Researcher: The target is an Arm DNA-binding domain-containing protein from Pseudomonadota, possibly just one domain of it: MRLTDIAVKNAKPSEKPTKISDGKGLYLLVHPNGSKYWQAAYRFDGKQKVYSIGTYPAVSLAEARTSLLEMKSLLASGIDPLQQKRL

The starting design is a 92-residue minibinder: MTPEEALEKAWYKVWRMKDNPAYATPEAIREAIEAVKEAYEVLRGKVPQEWLEDLADAVRYLRRALAYGGYQDVIDAYAAVIQVIMDYEDSQ

Folding the sequences together gives this model.
Amino acid sequence: MRLTDIAVKNAKPSEKPTKISDGKGLYLLVHPNGSKYWQAAYRFDGKQKVYSIGTYPAVSLAEARTSLLEMKSLLASGIDPLQQKRL
Amino acid sequence: MTPEEALEKAWYKVWRMKDNPAYATPEAIREAIEAVKEAYEVLRGKVPQEWLEDLADAVRYLRRALAYGGYQDVIDAYAAVIQVIMDYEDSQ
């Protein structure tokens, strides 16, 4: 089930972290401290990986979806998005 | 225990160590190993083999973290568990 702008805005923290899927590997992680992070699960060369897109509200739902598409474009080109992005 | 409950438990046990490396004590790693193994058994026979292979990967990564203390192995275990969760949710 896809997220809406209202669902993202209204997602509340709890004692334990929660994650809310938008589909295609994109999800919102709601941290107990109130922070909301956009992350995407993916595979590269058969290995499971997680890409960090950014923090809501600086990154909107629409922007997170755009970032996911850019990530998948890199994957289609044989480039690991994590190697493109260094933390 | 449902597949959802087992996966959420496994995810939380790994997430807390990923979120705060100081929580990656030997006891916390052992607890995560047991939760992932439990999820494996709950899902066994109910899901595609590839998902079980991802959970087995997570156990292997956590055992390496226990033996050698590498934080990257905790990160890799997290990615393996979340992949199964995303696949499970997409299949519903």

How does it sit?

Modeller: The structures and binding effects here are all predicted, not measured. Binder helix 1 lays aromatic side chains over the target's Pro17, Lys19, Leu29 and His31. Helix 3 offers polar groups to target Arg43 and Gln48, and helix 4 covers the strands bearing Tyr27 and Lys47 to Val50. This design is our first reference. Substitutions are always in the binder, and their contact partners belong to the target.

Researcher: Take Asp19→Glu + Asp57→Glu + Ile85→Met + Glu89→Tyr. The aspartates hydrogen-bond to His31 and Gln48 respectively, Ile85 rests on Lys19, and Glu89 grazes Saturday21.

Modeller: Computed binding goes down sharply. Met85 still meets Lys19, but Tyr89 finds no lasting partner and neither glutamate keeps its hydrogen bond, perhaps because the longer chains overshoot. Binder Tyr61 and Tyr78 also lose hydrogen bonds.

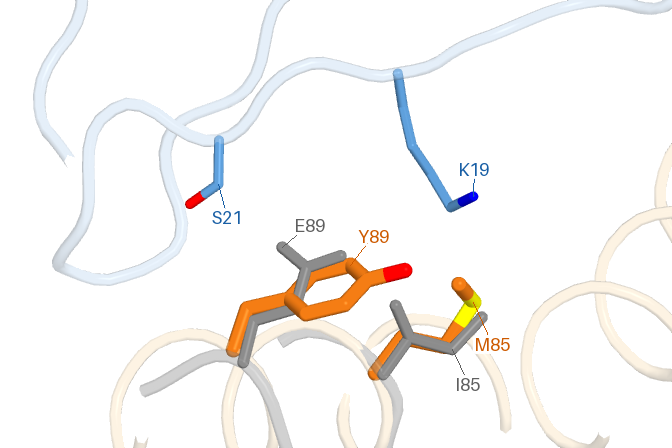
Ile85→Met + Glu89→Tyr near target Lys19 and Ser21, with old side chains gray, new ones orange and target residues blue. Here and below, any dashes link polar atoms that lie close in one sampled model; a bond that most other predictions lack is treated as absent in the text.

Researcher: What about Trp15→Ile + Asp54→Tyr + Met86→Leu + Asp90→Asn? Trp15 covers Pro17, His31 and Pro32, while Asp54 engages Arg43 and Gln48. Met86 touches Tyr27, and Asp90 skims Gly23 and Lys24.

Modeller: The mutant is computed to be strongly unfavorable, with no reliable placement on the target. Giving up a broad ring and the charge facing Arg43 may both matter.

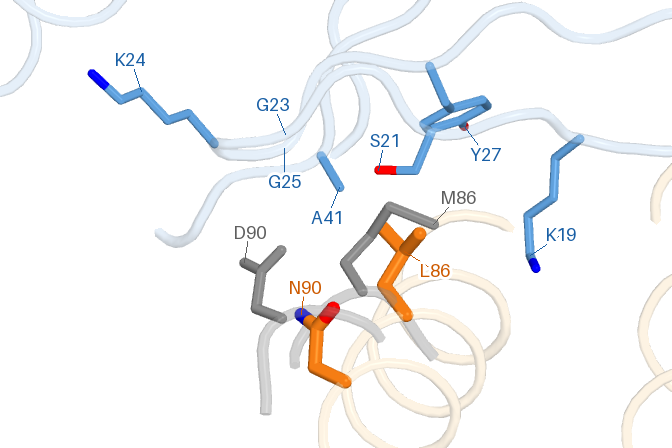
Met86→Leu + Asp90→Asn near target Gly23, Lys24 and Tyr27.

Researcher: Tyr61→Phe + Ala79→Met? Tyr61 hydrogen-bonds to Gln48, and Ala79 sits against Gln48 and Lys49.

Modeller: Computed binding goes far down, and the docking becomes uncertain. Phenylalanine lacks the bonding hydroxyl, and methionine may crowd the strand.

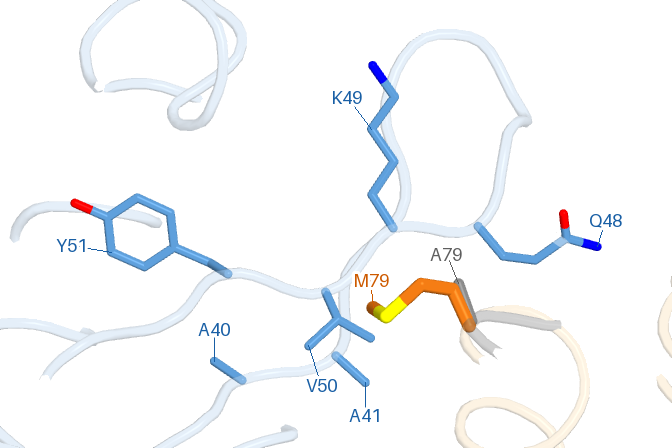
Ala79→Met laid onto the earlier pose, beside target Gln48, Lys49 and Val50.

Researcher: Trp11→Tyr + Ile82→Val? Trp11 spans Pro17, Lys19 and Leu29, and Ile82 lies against Lys19 and Tyr27.

Modeller: This pair is computed to be very unfavorable. Tyr11 misses Leu29, Val82 trades Lys19 for Val50, and binder Glu8 loses its salt bridge to Lys19. The smaller side chains probably cover this patch less well.

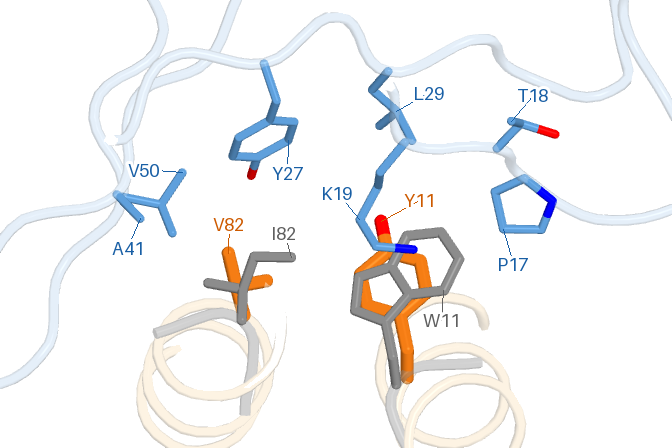
Trp11→Tyr + Ile82→Val among target Pro17, Lys19, Tyr27, Leu29 and Val50.

Researcher: Consider Trp11→Phe + Trp15→Val + Asp54→Tyr + Tyr78→Phe. The tryptophans share Pro17, Asp54 pairs with Arg43, and Tyr78 touches Val50 and hydrogen-bonds to Tyr27.

Modeller: Computed binding goes down steeply, and no dependable pose emerges. Shrinking both tryptophans plausibly strips away much of helix 1's nonpolar contact, though the other substitutions could contribute.

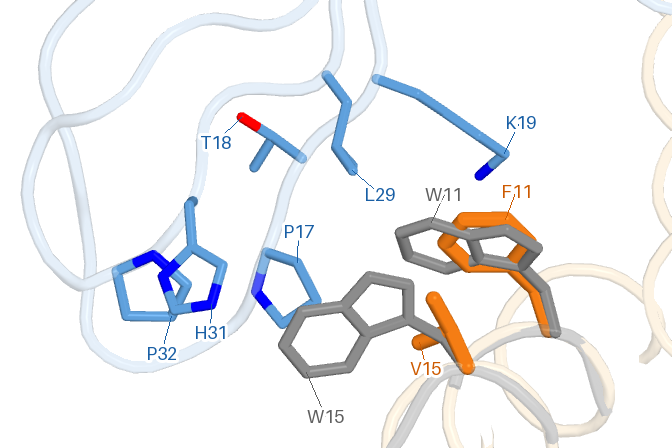
Trp11→Phe + Trp15→Val laid onto the earlier pose, near target Pro17, Lys19, Leu29 and His31.

Researcher: Asp19→Val + Asp54→Gly + Asp57→Arg + Glu89→Tyr? These aspartates bond to His31, Arg43 and Gln48, and Glu89 brushes Ser21.

Modeller: They are computed to be highly unfavorable together, leaving the binding mode unresolved. Removing acids and adding arginine probably suits this basic surface poorly, and glycine may loosen helix 3.

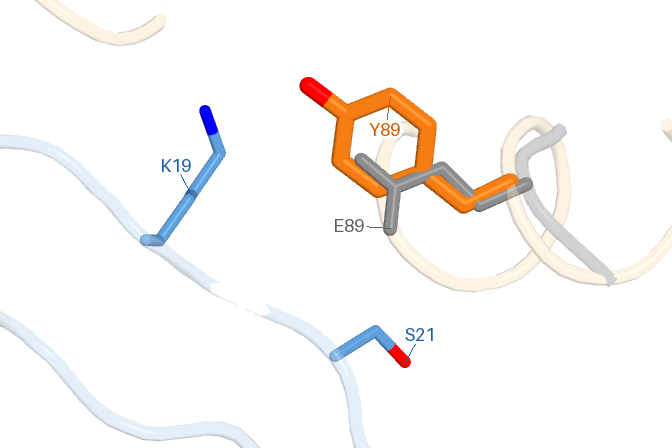
Glu89→Tyr laid onto the earlier pose, near target Lys19 and Ser21.

Researcher: Asp76→Tyr + Ile85→Val? Asp76 forms a salt bridge with Lys47, and Ile85 leans on Lys19.

Modeller: Computed binding goes down a long way, with no trustworthy pose. Tyrosine cannot balance the charge of Lys47, which is a possible cause.

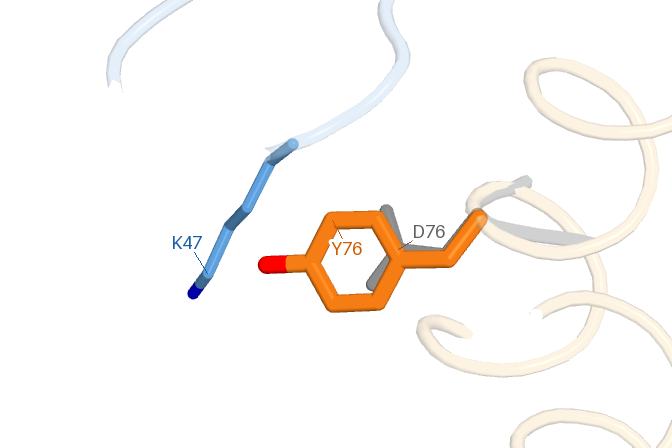
Asp76→Tyr beside target Lys47.

Researcher: Pro26→Arg + Gln72→Glu, in helices 2 and 4? Neither position contacts the target consistently.

Modeller: Computed binding is essentially unchanged. The new side chains also stay clear of the interface, which likely explains it. The reference stays.

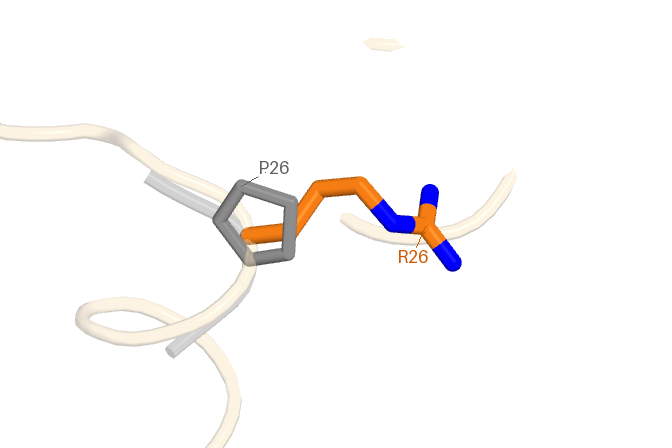
Pro26→Arg, with no target residue close enough to draw.

Researcher: Tyr78→Trp + Ala80→Ser + Ile85→Gln + Glu89→His? In order, they meet Tyr27 and Val50, Gln48, Lys19, and marginally Ser21.

Modeller: The combination is computed to be markedly unfavorable and has no convincing placement. Extra bulk at 78 or polarity at 80 and 85 could disturb helix 4's fit.

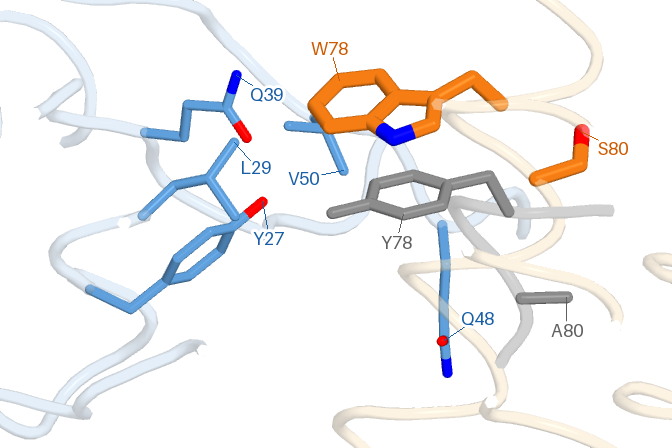
Tyr78→Trp + Ala80→Ser near target Tyr27, Gln48 and Val50.

Researcher: Lys18→Met + Ile85→Val? Lys18, in helix 1, just reaches Gln39, and Ile85 contacts Lys19.

Modeller: Computed binding goes up, and this mutant becomes the reference. Met18 has no regular partner, while Val85 keeps Lys19. Binder Met86 gains Lys19 and Asp90 hydrogen-bonds to Ser21, although Tyr78 loses its bond to Tyr27. Helix 4 may settle more comfortably, or shedding a positive charge may help. Val85 is evidently tolerated, which points to Asp76→Tyr as the trouble in that earlier pair.

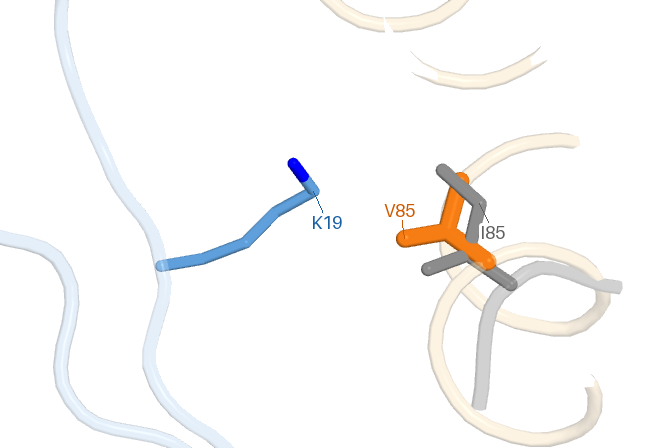
Ile85→Val beside target Lys19.

Researcher: From there, Trp11→Phe + Asp57→Glu + Ala79→Phe + Ile82→Leu? Trp11 and Ile82 flank Lys19, while Asp57 and Ala79 meet Gln48.

Modeller: Computed binding goes down heavily, without a credible pose. As with methionine, a large residue at 79 may hold the helix off the strand, but it isn't tested alone.

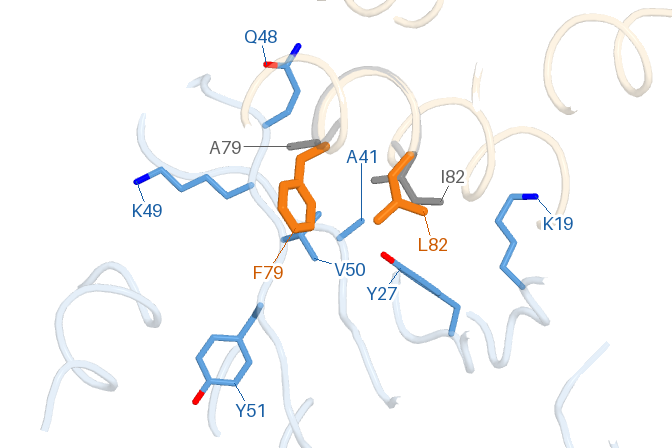
Ala79→Phe + Ile82→Leu laid onto the earlier pose, near target Lys19, Tyr27, Gln48 and Lys49.

Researcher: Tyr78→Leu + Gln83→Trp? Tyr78 rests on Val50, and Gln83 now only skims Ala41, Tyr42 and Arg43.

Modeller: This is computed to be strongly unfavorable. Trp83 lies against those residues and Gln48, and hydrogen-bonds to the Tyr42 backbone. However, Leu78 loses hold of the target and binder Met86 leaves Lys19. Those losses may outweigh the gains, or tryptophan may fit awkwardly.

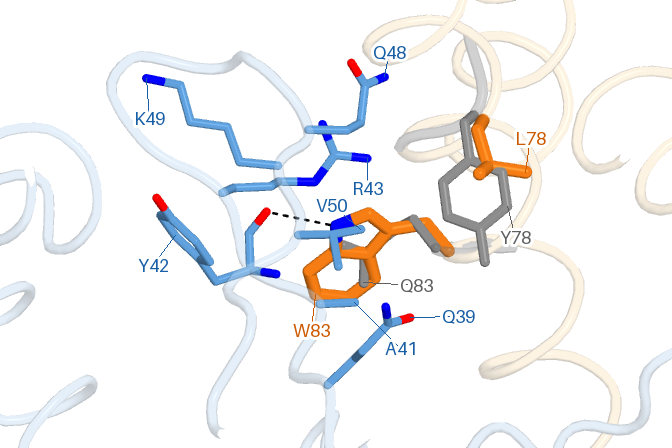
Gln83→Trp + Tyr78→Leu near target Ala41, Tyr42, Arg43, Gln48 and Val50.

Researcher: Tyr78→Phe + Val85→Ala, at the contacts with Val50 and Lys19?

Modeller: Computed binding holds about level, so the reference stands. Phe78 keeps Val50, suggesting the hydroxyl is dispensable. Ala85 hardly reaches Lys19, and binder Glu8 and Asp90 lose their polar links, but added contacts along helix 1 may compensate.

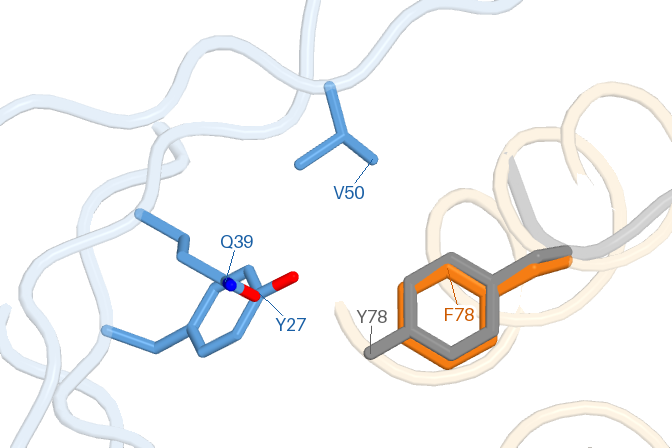
Tyr78→Phe near target Tyr27, Gln39 and Val50.

Researcher: Glu8→Asp + Tyr61→Val? Glu8 makes a salt bridge with Lys19, and Tyr61 hydrogen-bonds to Gln48.

Modeller: Computed binding goes down substantially. Asp8 preserves the bridge, but Val61 disengages and binder Asp57 also loses its bond to Gln48. A weakened polar network there is a plausible cause.

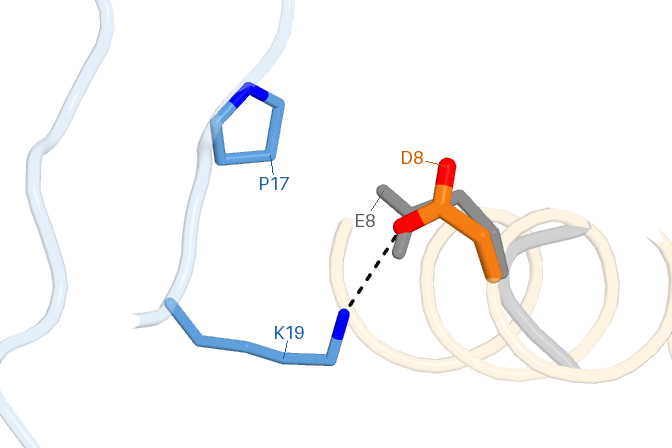
Glu8→Asp near target Pro17 and Lys19.

Researcher: Trp11→Phe + Gln83→Lys? Trp11 covers Pro17, Lys19 and Leu29, and Gln83 lightly touches Ala41 to Arg43.

Modeller: The pair is computed to be very unfavorable, and the binder shifts. Phe11 retains only Pro17, Lys83 lies against Gln48, and binder Tyr61 loses its hydrogen bond. The smaller ring probably anchors less well, and lysine may be repelled by Arg43.

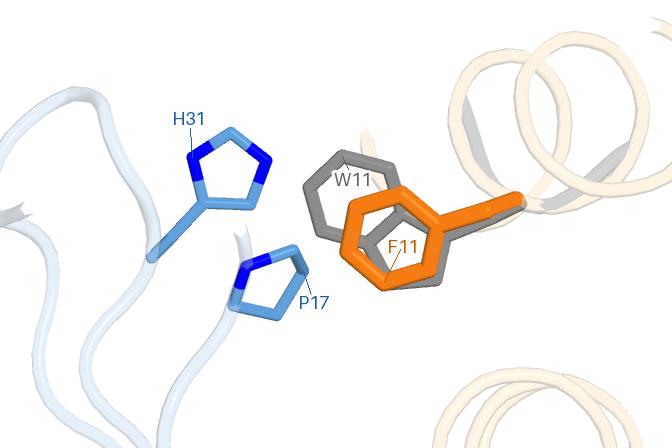
Trp11→Phe, with the old binder laid onto the new pose, near target Pro17 and His31.

Researcher: Glu50→Tyr + Ala80→Leu + Val85→Thr + Glu89→Pro? Binder Glu50 pairs with Arg43, Ala80 touches Gln48, Val85 meets Lys19, and Glu89 grazes Lys19 and Ser21.

Modeller: Computed binding goes far down. Thr85 adds a hydrogen bond to Lys19, but Tyr50 and Pro89 lack stable partners. Leu80 stays against Gln48 and may displace it, since binder Asp54, Asp57 and Tyr61 all lose their bonds to it. Proline could also distort the helix end.

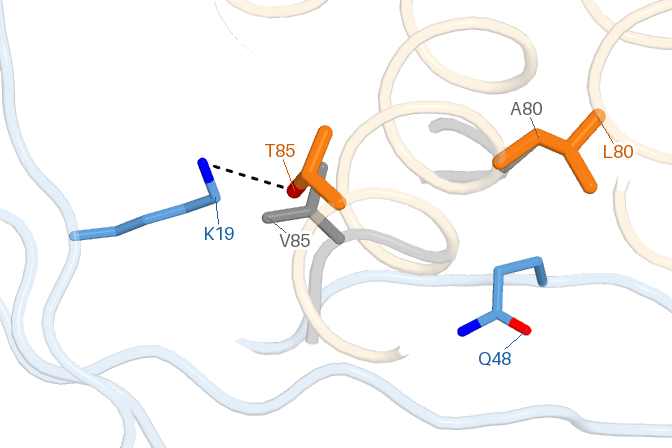
Val85→Thr + Ala80→Leu beside target Lys19 and Gln48.

Researcher: Trp51→Tyr + Ile75→Val + Tyr78→His + Gln83→Tyr? The first two have no persistent target contact, Tyr78 sits on Val50, and Gln83 brushes Ala41 to Arg43.

Modeller: This mutant is computed to be favorable and becomes the reference. Tyr83 lies across Ala41, Tyr42, Arg43 and Gln48, while His78 only grazes Tyr27 and Val50. Tyr51 and Val75 remain off the interface. Binder Tyr12 gains Lys16 and Asp54 nestles against Gln48, though Tyr61 loses its hydrogen bond. The ring at 83 may help, but tryptophan reaches the same residues in an unfavorable mutant, so contacts alone don't explain the gain.

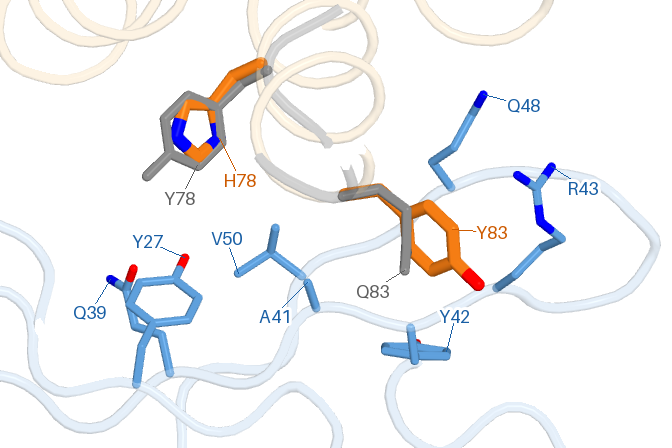
Gln83→Tyr + Tyr78→His near target Tyr27, Ala41, Tyr42, Arg43, Gln48 and Val50.

Researcher: Which design is best overall?

Modeller: That one, carrying Lys18→Met + Trp51→Tyr + Ile75→Val + Tyr78→His + Gln83→Tyr + Ile85→Val. Its computed binding is far above the start's, and its interface is confidently predicted.

Its sequence is: MTPEEALEKAWYKVWRMMDNPAYATPEAIREAIEAVKEAYEVLRGKVPQEYLEDLADAVRYLRRALAYGGYQDVVDAHAAVIYVVMDYEDSQ

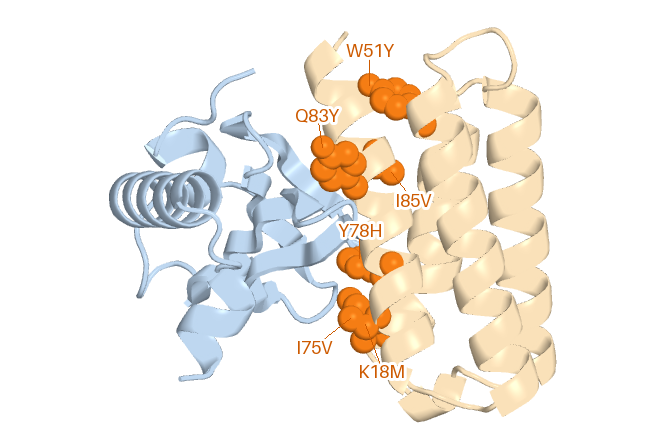
The final complex, with the target pale blue, the binder pale orange and side chains that differ from the start as orange spheres.

Researcher: What does this target want from a binder?

Modeller: Substitutions always come in groups here, so individual preferences are inferred. The predictions favor tryptophans at binder positions 11 and 15, over target Pro17, Leu29 and His31, and Ile82 against target Lys19 and Tyr27. They favor acids at 8, 54 and 76, facing target Lys19, Arg43 and Lys47, and short aspartates at 19 and 57 for hydrogen bonds to His31 and Gln48.

Along binder helix 4, they favor alanines at 79 and 80, tyrosine at 83 and compact valine at 85. Position 78 accepts tyrosine, phenylalanine or histidine. Tyr61 seems worth keeping, although its hydrogen bond is dispensable. Avoid shrinking the two tryptophans, removing the acids that face the target, or putting bulk or positive charge near target Arg43 and Gln48 in place of those alanines and aspartates.